This site on a bacterial YkgJ family cysteine cluster protein poses a problem of mixed chemistry. Aromatic and aliphatic side chains lie among acidic ones on a largely helical surface, so a binder has to cover nonpolar groups while accommodating the charges beside them.

Target sequence: MTDLEFEELCIRCGGCCGSFDGNPCEHLRRDEKGLCYCAIYENRFGWHKTVSRRELECVPIIEKLTEEWIGEHVCAYKRKFEKN

Starting design, a 94-residue minibinder: GSSARRRARRARLLRKLIKAIRKNKKFRKSLIKNFLRAVKSGKVKGKNMPELAEMAAEVLETGEGIDEFVEQSLDNLDNIIEFFLSQLRAFLAQ

The two are predicted to dock like this:
Amino acid sequence: MTDLEFEELCIRCGGCCGSFDGNPCEHLRRDEKGLCYCAIYENRFGWHKTVSRRELECVPIIEKLTEEWIGEHVCAYKRKFEKN
Amino acid sequence: GSSARRRARRARLLRKLIKAIRKNKKFRKSLIKNFLRAVKSGKVKGKNMPELAEMAAEVLETGEGIDEFVEQSLDNLDNIIEFFLSQLRAFLAQ
């Protein structure tokens, strides 16, 4: 499976970036259709700040699946893992 | 040093991977089978890897001995994690 094919599984809910949280990553954005994206997508990995200025580390989504977050049940990757 | 810090980070990831894997019985069974097969065939290499693969199977099946397995795996963390993640990616692609 290519990295592109894997990335296309994402429904861009933004939950792993805190879209369902009162304190999301400062780089979280929404497009005109309401889909979430990262303002610094090409440089997203590493340490960033939330809107309340707490630290957050962005890692590849496959590694993030080991974590829990508000709204995680909406994440396409989590849903596929939990359903199967 | 920074290599010790990286190793500690990878060890934490492996512990979390094991716990997450245990939450999905279908994936857990498939992973155990594929990991044992991959180690026997030489596709996954490392110091004492056959013994580690048997430990991994027991830990994934029972949930017991996670910390001991991670400690025994310190020289092989990247190889084990990469295999587990590759299997998880394949599982999600189905």

All structures and binding outcomes here come from computation, and none is measured. In the starting model, the binder meets the target mainly through helix 1 and helix 5, with further contacts from helix 2 and the loop before it. Each variant is built on the working design, meaning the best one so far, and compared with it.

## Variant 1: Leu92 to Asp

Our calculations indicate that changing Leu92 to Asp strongly disfavors complex formation. In helix 5 of the binder, Leu92 rests against the target's Phe6, Lys80 and Phe81 and makes a backbone hydrogen bond to Lys80. With Asp, no reliable binding geometry emerges. A short carboxylate probably pays heavily for leaving water to sit between aromatic rings, even with a lysine nearby.

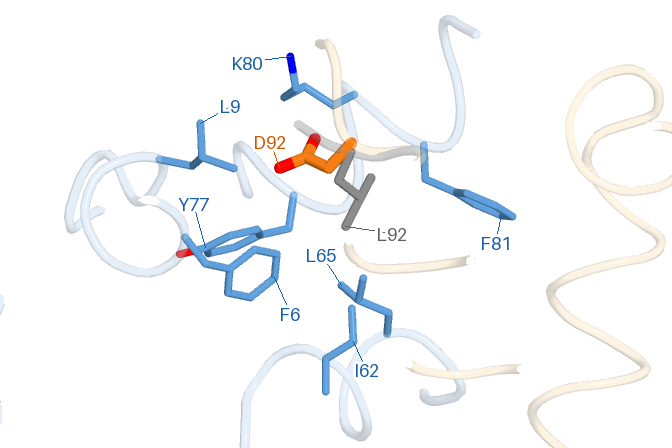
Leu92 to Asp, laid onto the earlier design's pose near target Phe6, Lys80 and Phe81, with the old side chain gray, the new one orange and target residues blue. These views use one predicted model apiece and draw its polar contacts as dashes; the text goes by what most predictions agree on, which may be fewer bonds.

## Variant 2: Lys16 to Glu

Set Lys16 to Glu against the working design, and the predicted advantage goes to the working design. Lys16, in helix 1, lies along the target's Thr66 and Glu67 and forms a salt bridge with Glu67. The variant cannot be placed on the target with confidence. Reversing the charge would replace an attraction with a repulsion, which plausibly explains the loss.

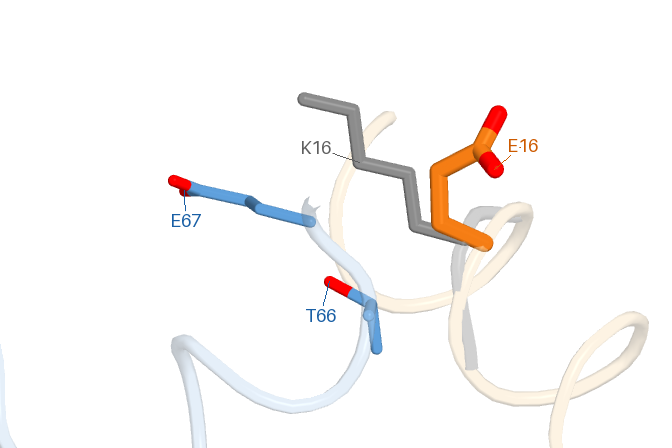
Lys16 to Glu, beside target Thr66 and Glu67.

## Variant 3: Lys16 to His

With Lys16 changed to His, the design is likely a poorer binder, by prediction, and its position on the target is uncertain. Histidine is polar, but it is shorter than lysine and mostly uncharged at neutral pH. It would be a weak substitute in the salt bridge to the target's Glu67.

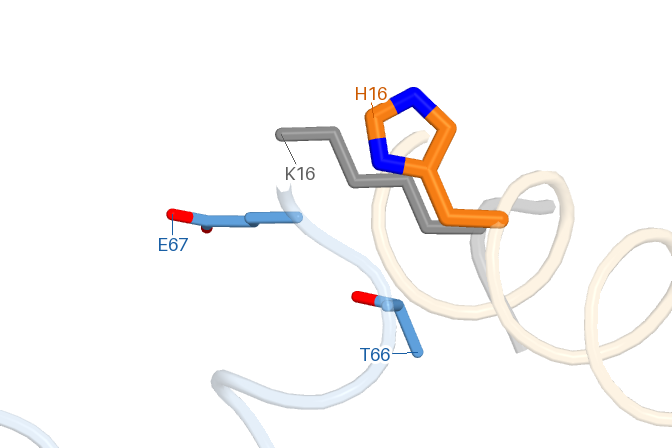
Lys16 to His, with target Thr66 and Glu67.

## Variant 4: Lys16 to Leu

The calculations indicate that changing Lys16 to Leu weighs heavily against complex formation. No dependable model of the complex results. Leucine could in principle replace some of lysine's nonpolar contact with the target's Thr66, but its branched, uncharged tip offers nothing to the carboxylate of Glu67.

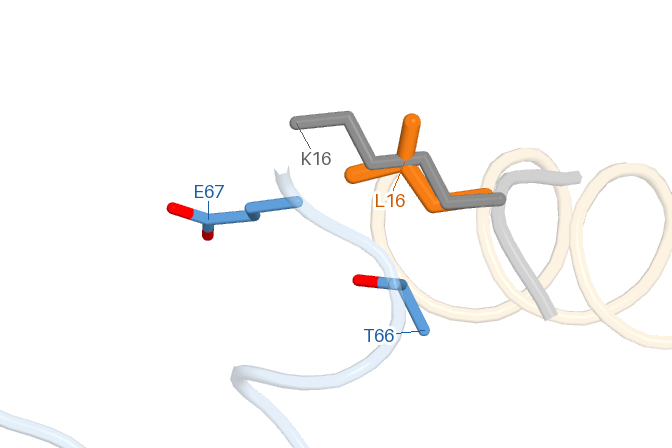
Lys16 to Leu, next to target Thr66 and Glu67.

## Variant 5: Lys16 to Met

Between Lys16 to Met and the working design, computed binding favors the working design. The binding mode is again unresolved. Methionine mimics lysine's long, flexible chain without its charge, so the result suggests that the charge pair with the target's Glu67 matters. Charge alone does not explain why Leu fares worse than even Glu.

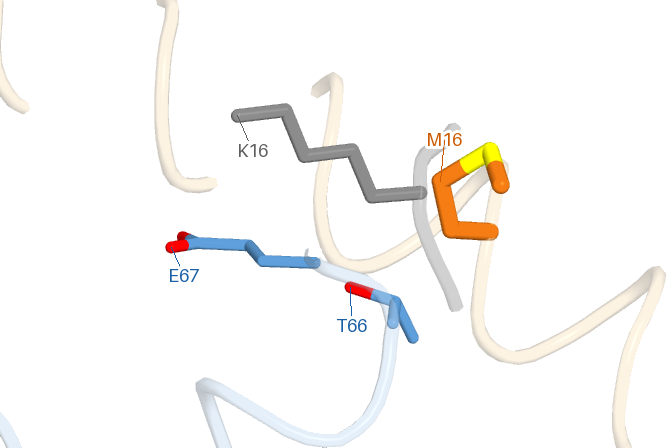
Lys16 to Met, near target Thr66 and Glu67.

## Variant 6: Arg5 to Leu

Changing Arg5 to Leu gives a binder predicted to be on par with the working design. This position is early in helix 1, and neither side chain makes a lasting contact with the target. The lost positive charge apparently has no partner to miss it. Arg5 stays.

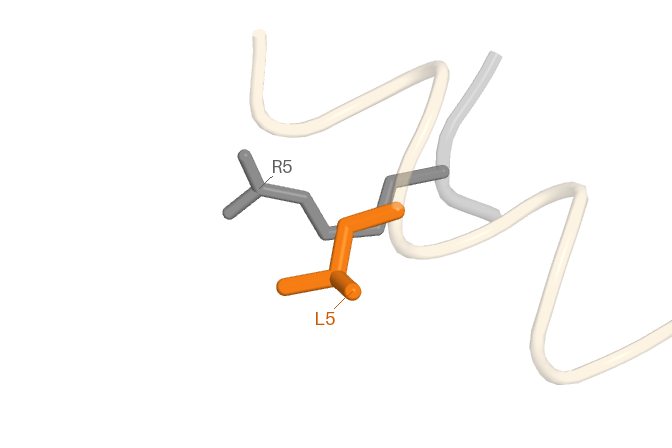
Arg5 to Leu, with no target residue close enough to be drawn.

## Variant 7: Gln87 to Leu

Our calculations indicate that changing Gln87 to Leu is about neutral for complex formation. Although the position belongs to helix 5, neither residue engages the target consistently. Elsewhere, the binder's Phe91 gains a backbone hydrogen bond to the target's Asn84, while the binder's Glu82 comes close to the like charge of the target's Glu63. These shifts may offset each other or simply be minor. Gln87 is kept.

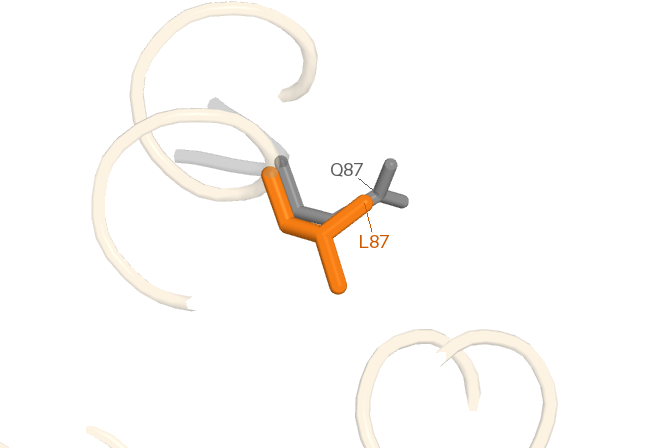
Gln87 to Leu, too far from the target for any of its residues to appear.

## Variant 8: Leu88 to Gln

Comparing Leu88 to Gln with the working design gives the working design a large predicted advantage. Leu88, in helix 5, nestles against the target's Ile62 and Phe81. The variant has no well-defined placement. Glutamine is similar in size, so the likely problem is polarity: these hydrocarbon side chains cannot satisfy an amide's need for hydrogen bonds.

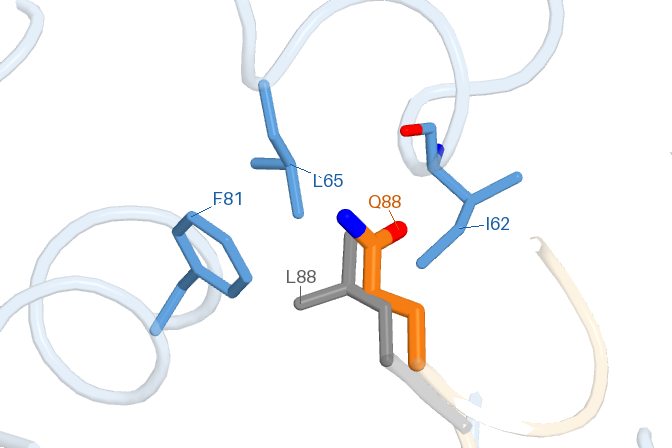
Leu88 to Gln, facing target Ile62, Leu65 and Phe81.

## Variant 9: Lys23 to His

With Lys23 changed to His, the design is expected to bind less well than the working design. Lys23, at the end of helix 1, only grazes the target's Glu68, and His makes no persistent contact. So faint a contact does not fully explain the result, though losing a positive charge near an acidic loop may contribute.

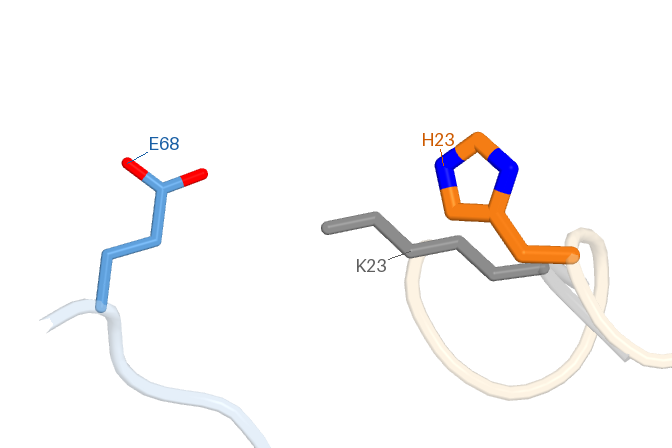
Lys23 to His, near target Glu68.

## Variant 10: Asn24 to Ser

The calculations indicate that changing Asn24 to Ser strongly disfavors the complex. From the loop after helix 1, Asn24 leans on the target's Phe81 and hydrogen bonds to its backbone. With Ser, the model settles on no trustworthy arrangement. Serine can also form hydrogen bonds, but it is probably too short to reach the same partner and covers less surface.

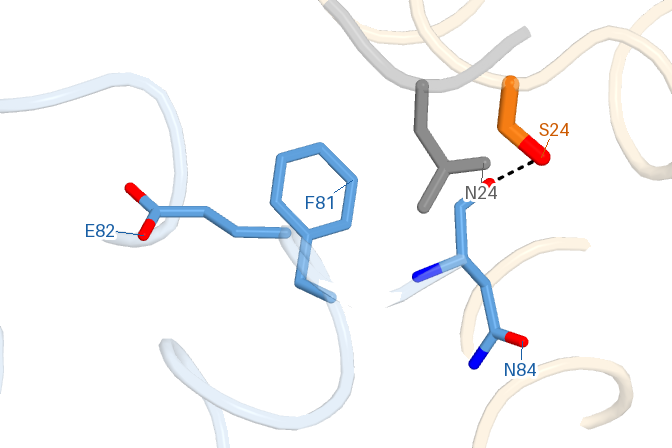
Asn24 to Ser, beside target Phe81, Glu82 and Asn84.

## Variant 11: Leu92 to Phe

Leu92 to Phe versus the working design comes out in the working design's favor for predicted binding. The variant's placement is uncertain. Phenylalanine preserves the nonpolar character of the position and costs less than Asp does, but its large, rigid ring may not fit where leucine sits among the target's Phe6, Lys80 and Phe81.

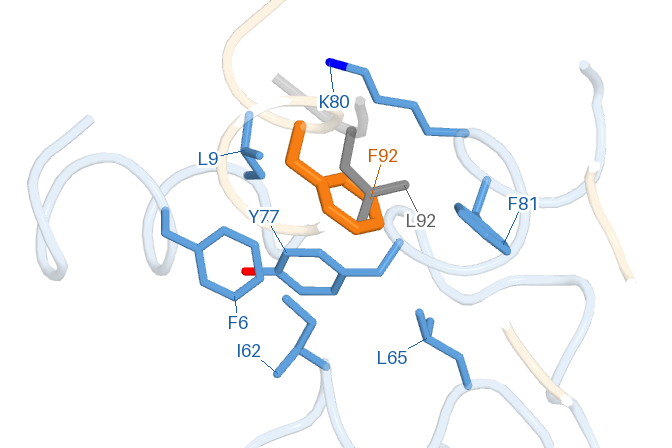
Leu92 to Phe, among target residues including Phe6, Tyr77, Lys80 and Phe81.

## Variant 12: Leu88 to Gly

Changing Leu88 to Gly yields what is predicted to be a far poorer binder, with no convincing model of the complex. Glycine removes the whole side chain that covers the target's Ile62 and Phe81. Its flexibility also tends to destabilize helices, so both lost packing and a looser helix 5 could be involved.

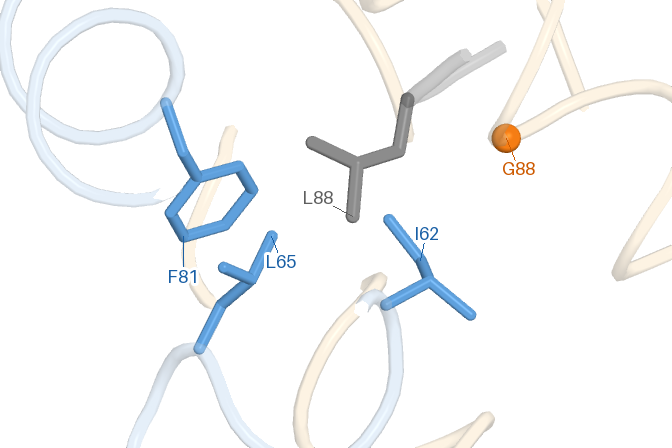
Leu88 to Gly, opposite target Ile62, Leu65 and Phe81.

## Variant 13: Leu13 to Ala

Our calculations indicate that changing Leu13 to Ala sharply disfavors complex formation. Leu13, in helix 1, lies against the target's Glu63, and without it the binder cannot be reliably positioned. Even a glutamate has methylene groups for a nonpolar neighbor to cover. Alanine suits a helix well, so lost bulk is the likelier cause.

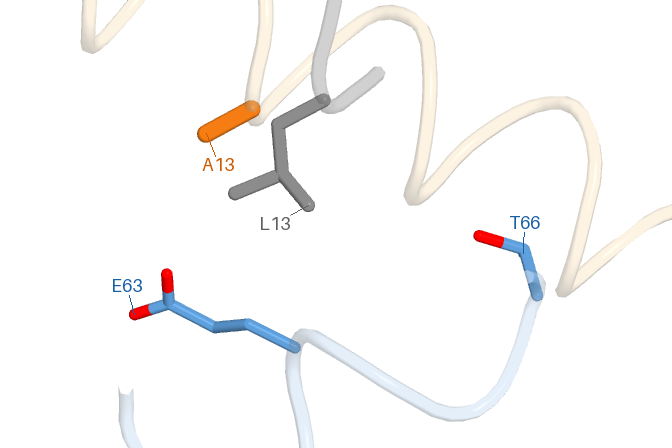
Leu13 to Ala, near target Glu63 and Thr66.

## Variant 14: Phe91 to Ala

Phe91 to Ala, weighed against the working design, leaves the working design far ahead in computed binding. Phe91, near the end of helix 5, stacks its bulk against the target's Phe81 and C-terminal Asn84. The Ala variant gives no clear binding mode. A methyl group presumably cannot replace the surface that the ring provides.

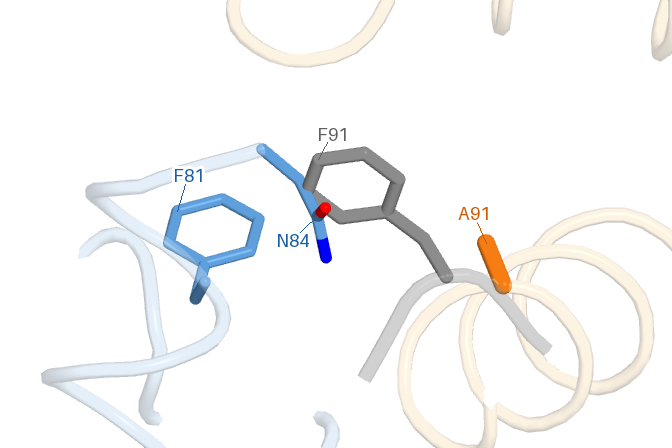
Phe91 to Ala, beside target Phe81 and Asn84.

## Variant 15: Leu88 to Asp

With Leu88 changed to Asp, the design is predicted to be a much weaker binder, and no credible placement is found. A carboxylate against the target's Ile62 and Phe81 would be costly to bury. Together with Gln and Gly, this suggests that the position needs both bulk and nonpolar character.

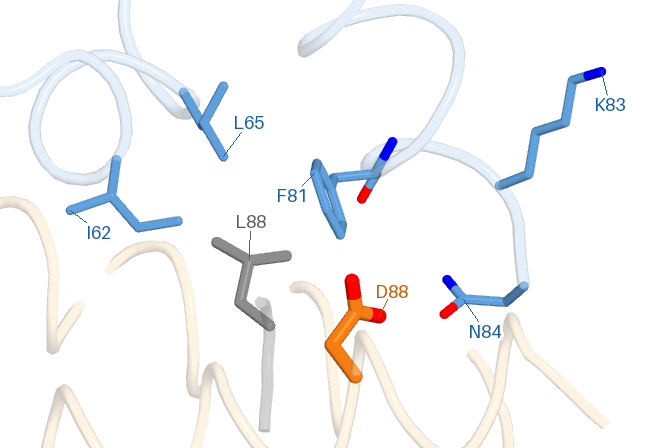
Leu88 to Asp, with target residues including Ile62, Leu65 and Phe81.

## Variant 16: Ala20 to Phe

The calculations indicate that changing Ala20 to Phe strongly favors complex formation. Ala20, in helix 1, only just reaches the target's Thr66 and Phe81, whereas Phe packs against both and also Leu65. The ring appears to fill a nonpolar space that alanine leaves open. Elsewhere, the binder's Phe91 gains a backbone hydrogen bond to the target's Asn84, and Lys16 stops packing against the target's Thr66. This variant becomes the working design.

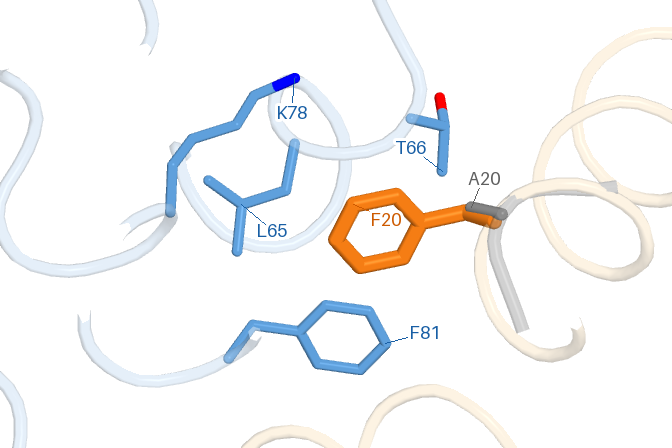
Ala20 to Phe, among target Leu65, Thr66, Lys78 and Phe81.

## Variant 17: Phe91 to Glu

Between Phe91 to Glu and the working design, which now carries Phe20, the predicted advantage lies with the working design. Glu keeps neither the packing against the target's Phe81 and Asn84 nor the backbone hydrogen bond to Asn84. The binder's Lys23 gains a salt bridge to the target's Glu82, and Leu92 regains a backbone hydrogen bond to the target's Lys80, but these apparently do not make up for the ring. The drop is smaller than with Ala, although that change is made in a design lacking Phe20.

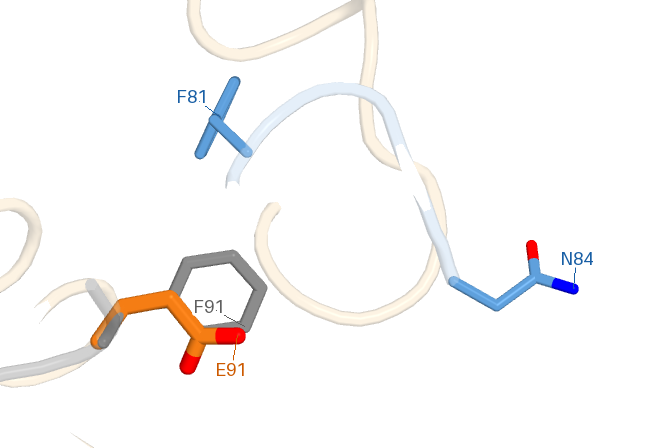
Phe91 to Glu, next to target Phe81 and Asn84.

## Variant 18: Phe20 to Trp

Changing Phe20 to Trp gives a design predicted to bind less well than the working design. Trp touches the same target residues, Leu65, Thr66 and Phe81, so the contacts alone do not explain the difference. The larger indole may fit less comfortably in a space that a phenyl ring already fills. Phe20 stays.

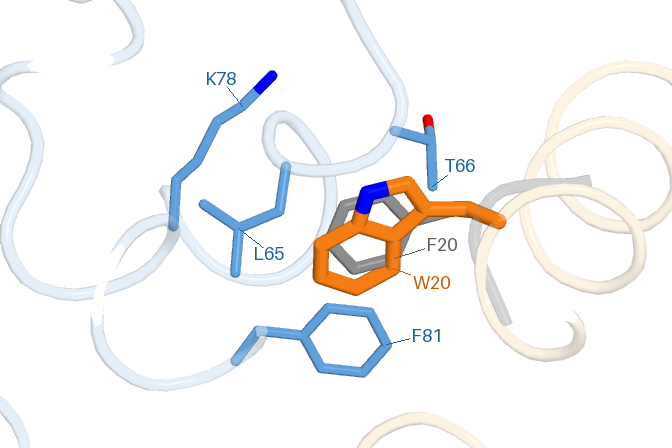
Phe20 to Trp, with target Leu65, Thr66, Lys78 and Phe81.

## Variant 19: Leu92 to Ile

Our calculations indicate that changing Leu92 to Ile favors complex formation. In the working design, Leu92 packs against the target's Phe6, Tyr77, Lys80 and Phe81. Ile keeps these partners and adds a backbone hydrogen bond to the target's Asn84. The binder's Lys23 also gains a salt bridge to the target's Glu68, and Lys26 a hydrogen bond to the backbone of Asn84, while Gln94 loses its backbone hydrogen bond to Lys80. Unlike Asp or Phe, Ile preserves both leucine's size and its nonpolar character, and its different branching may seat the helix end a little differently. The change is carried forward.

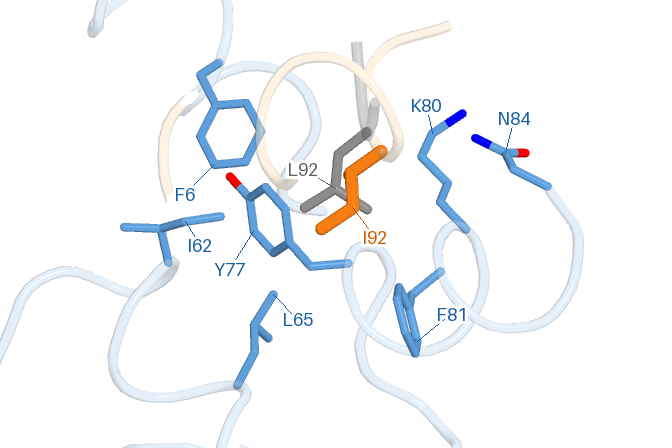
Leu92 to Ile, among target residues including Phe6, Tyr77, Lys80, Phe81 and Asn84.

## The resulting design

The best design combines Ala20 to Phe with Leu92 to Ile. Its interface is modelled with confidence, and it is predicted to bind far better than the starting design.

Final sequence: GSSARRRARRARLLRKLIKFIRKNKKFRKSLIKNFLRAVKSGKVKGKNMPELAEMAAEVLETGEGIDEFVEQSLDNLDNIIEFFLSQLRAFIAQ

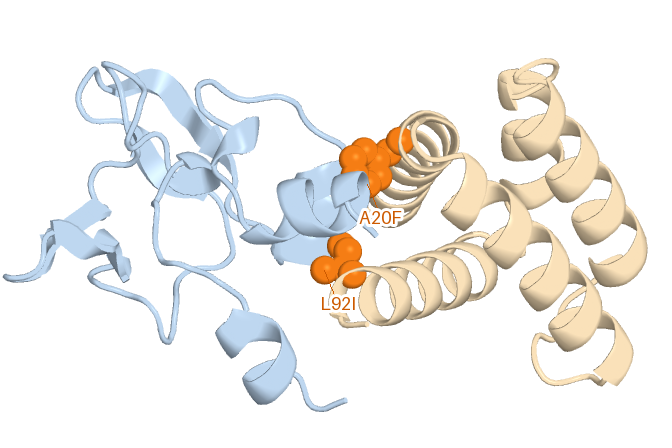
The whole final complex, with the target pale blue, the binder pale orange and the side chains that differ from the start as orange spheres.

## What this target wants

The predictions favor close nonpolar packing around the target's Phe81 and its neighbors Phe6, Ile62, Leu65 and Tyr77. On the binder, that means Phe at positions 20 and 91, Leu at 88, and a medium-sized aliphatic residue at 92, where Ile does best. Asn24 adds a hydrogen bond to the backbone of the target's Phe81, and Leu13 covers the side of the target's Glu63.

Along the acidic edge, the predictions favor keeping Lys16 opposite the target's Glu67 and Lys23 near Glu68. The binder's Arg9, Arg10 and Arg89 pair with the target's Glu57, Glu63 and Asp3, though no variant tests them. Positions 5 and 87 make no stable contact and accept Leu with little computed effect.

The calculations argue against polar or acidic residues in the nonpolar patch, against shortening the side chains at 13, 24, 88 and 91, and against removing the positive charge at 16 or 23. They also argue against bulk beyond what the site seems to hold, as with Trp at 20 or Phe at 92.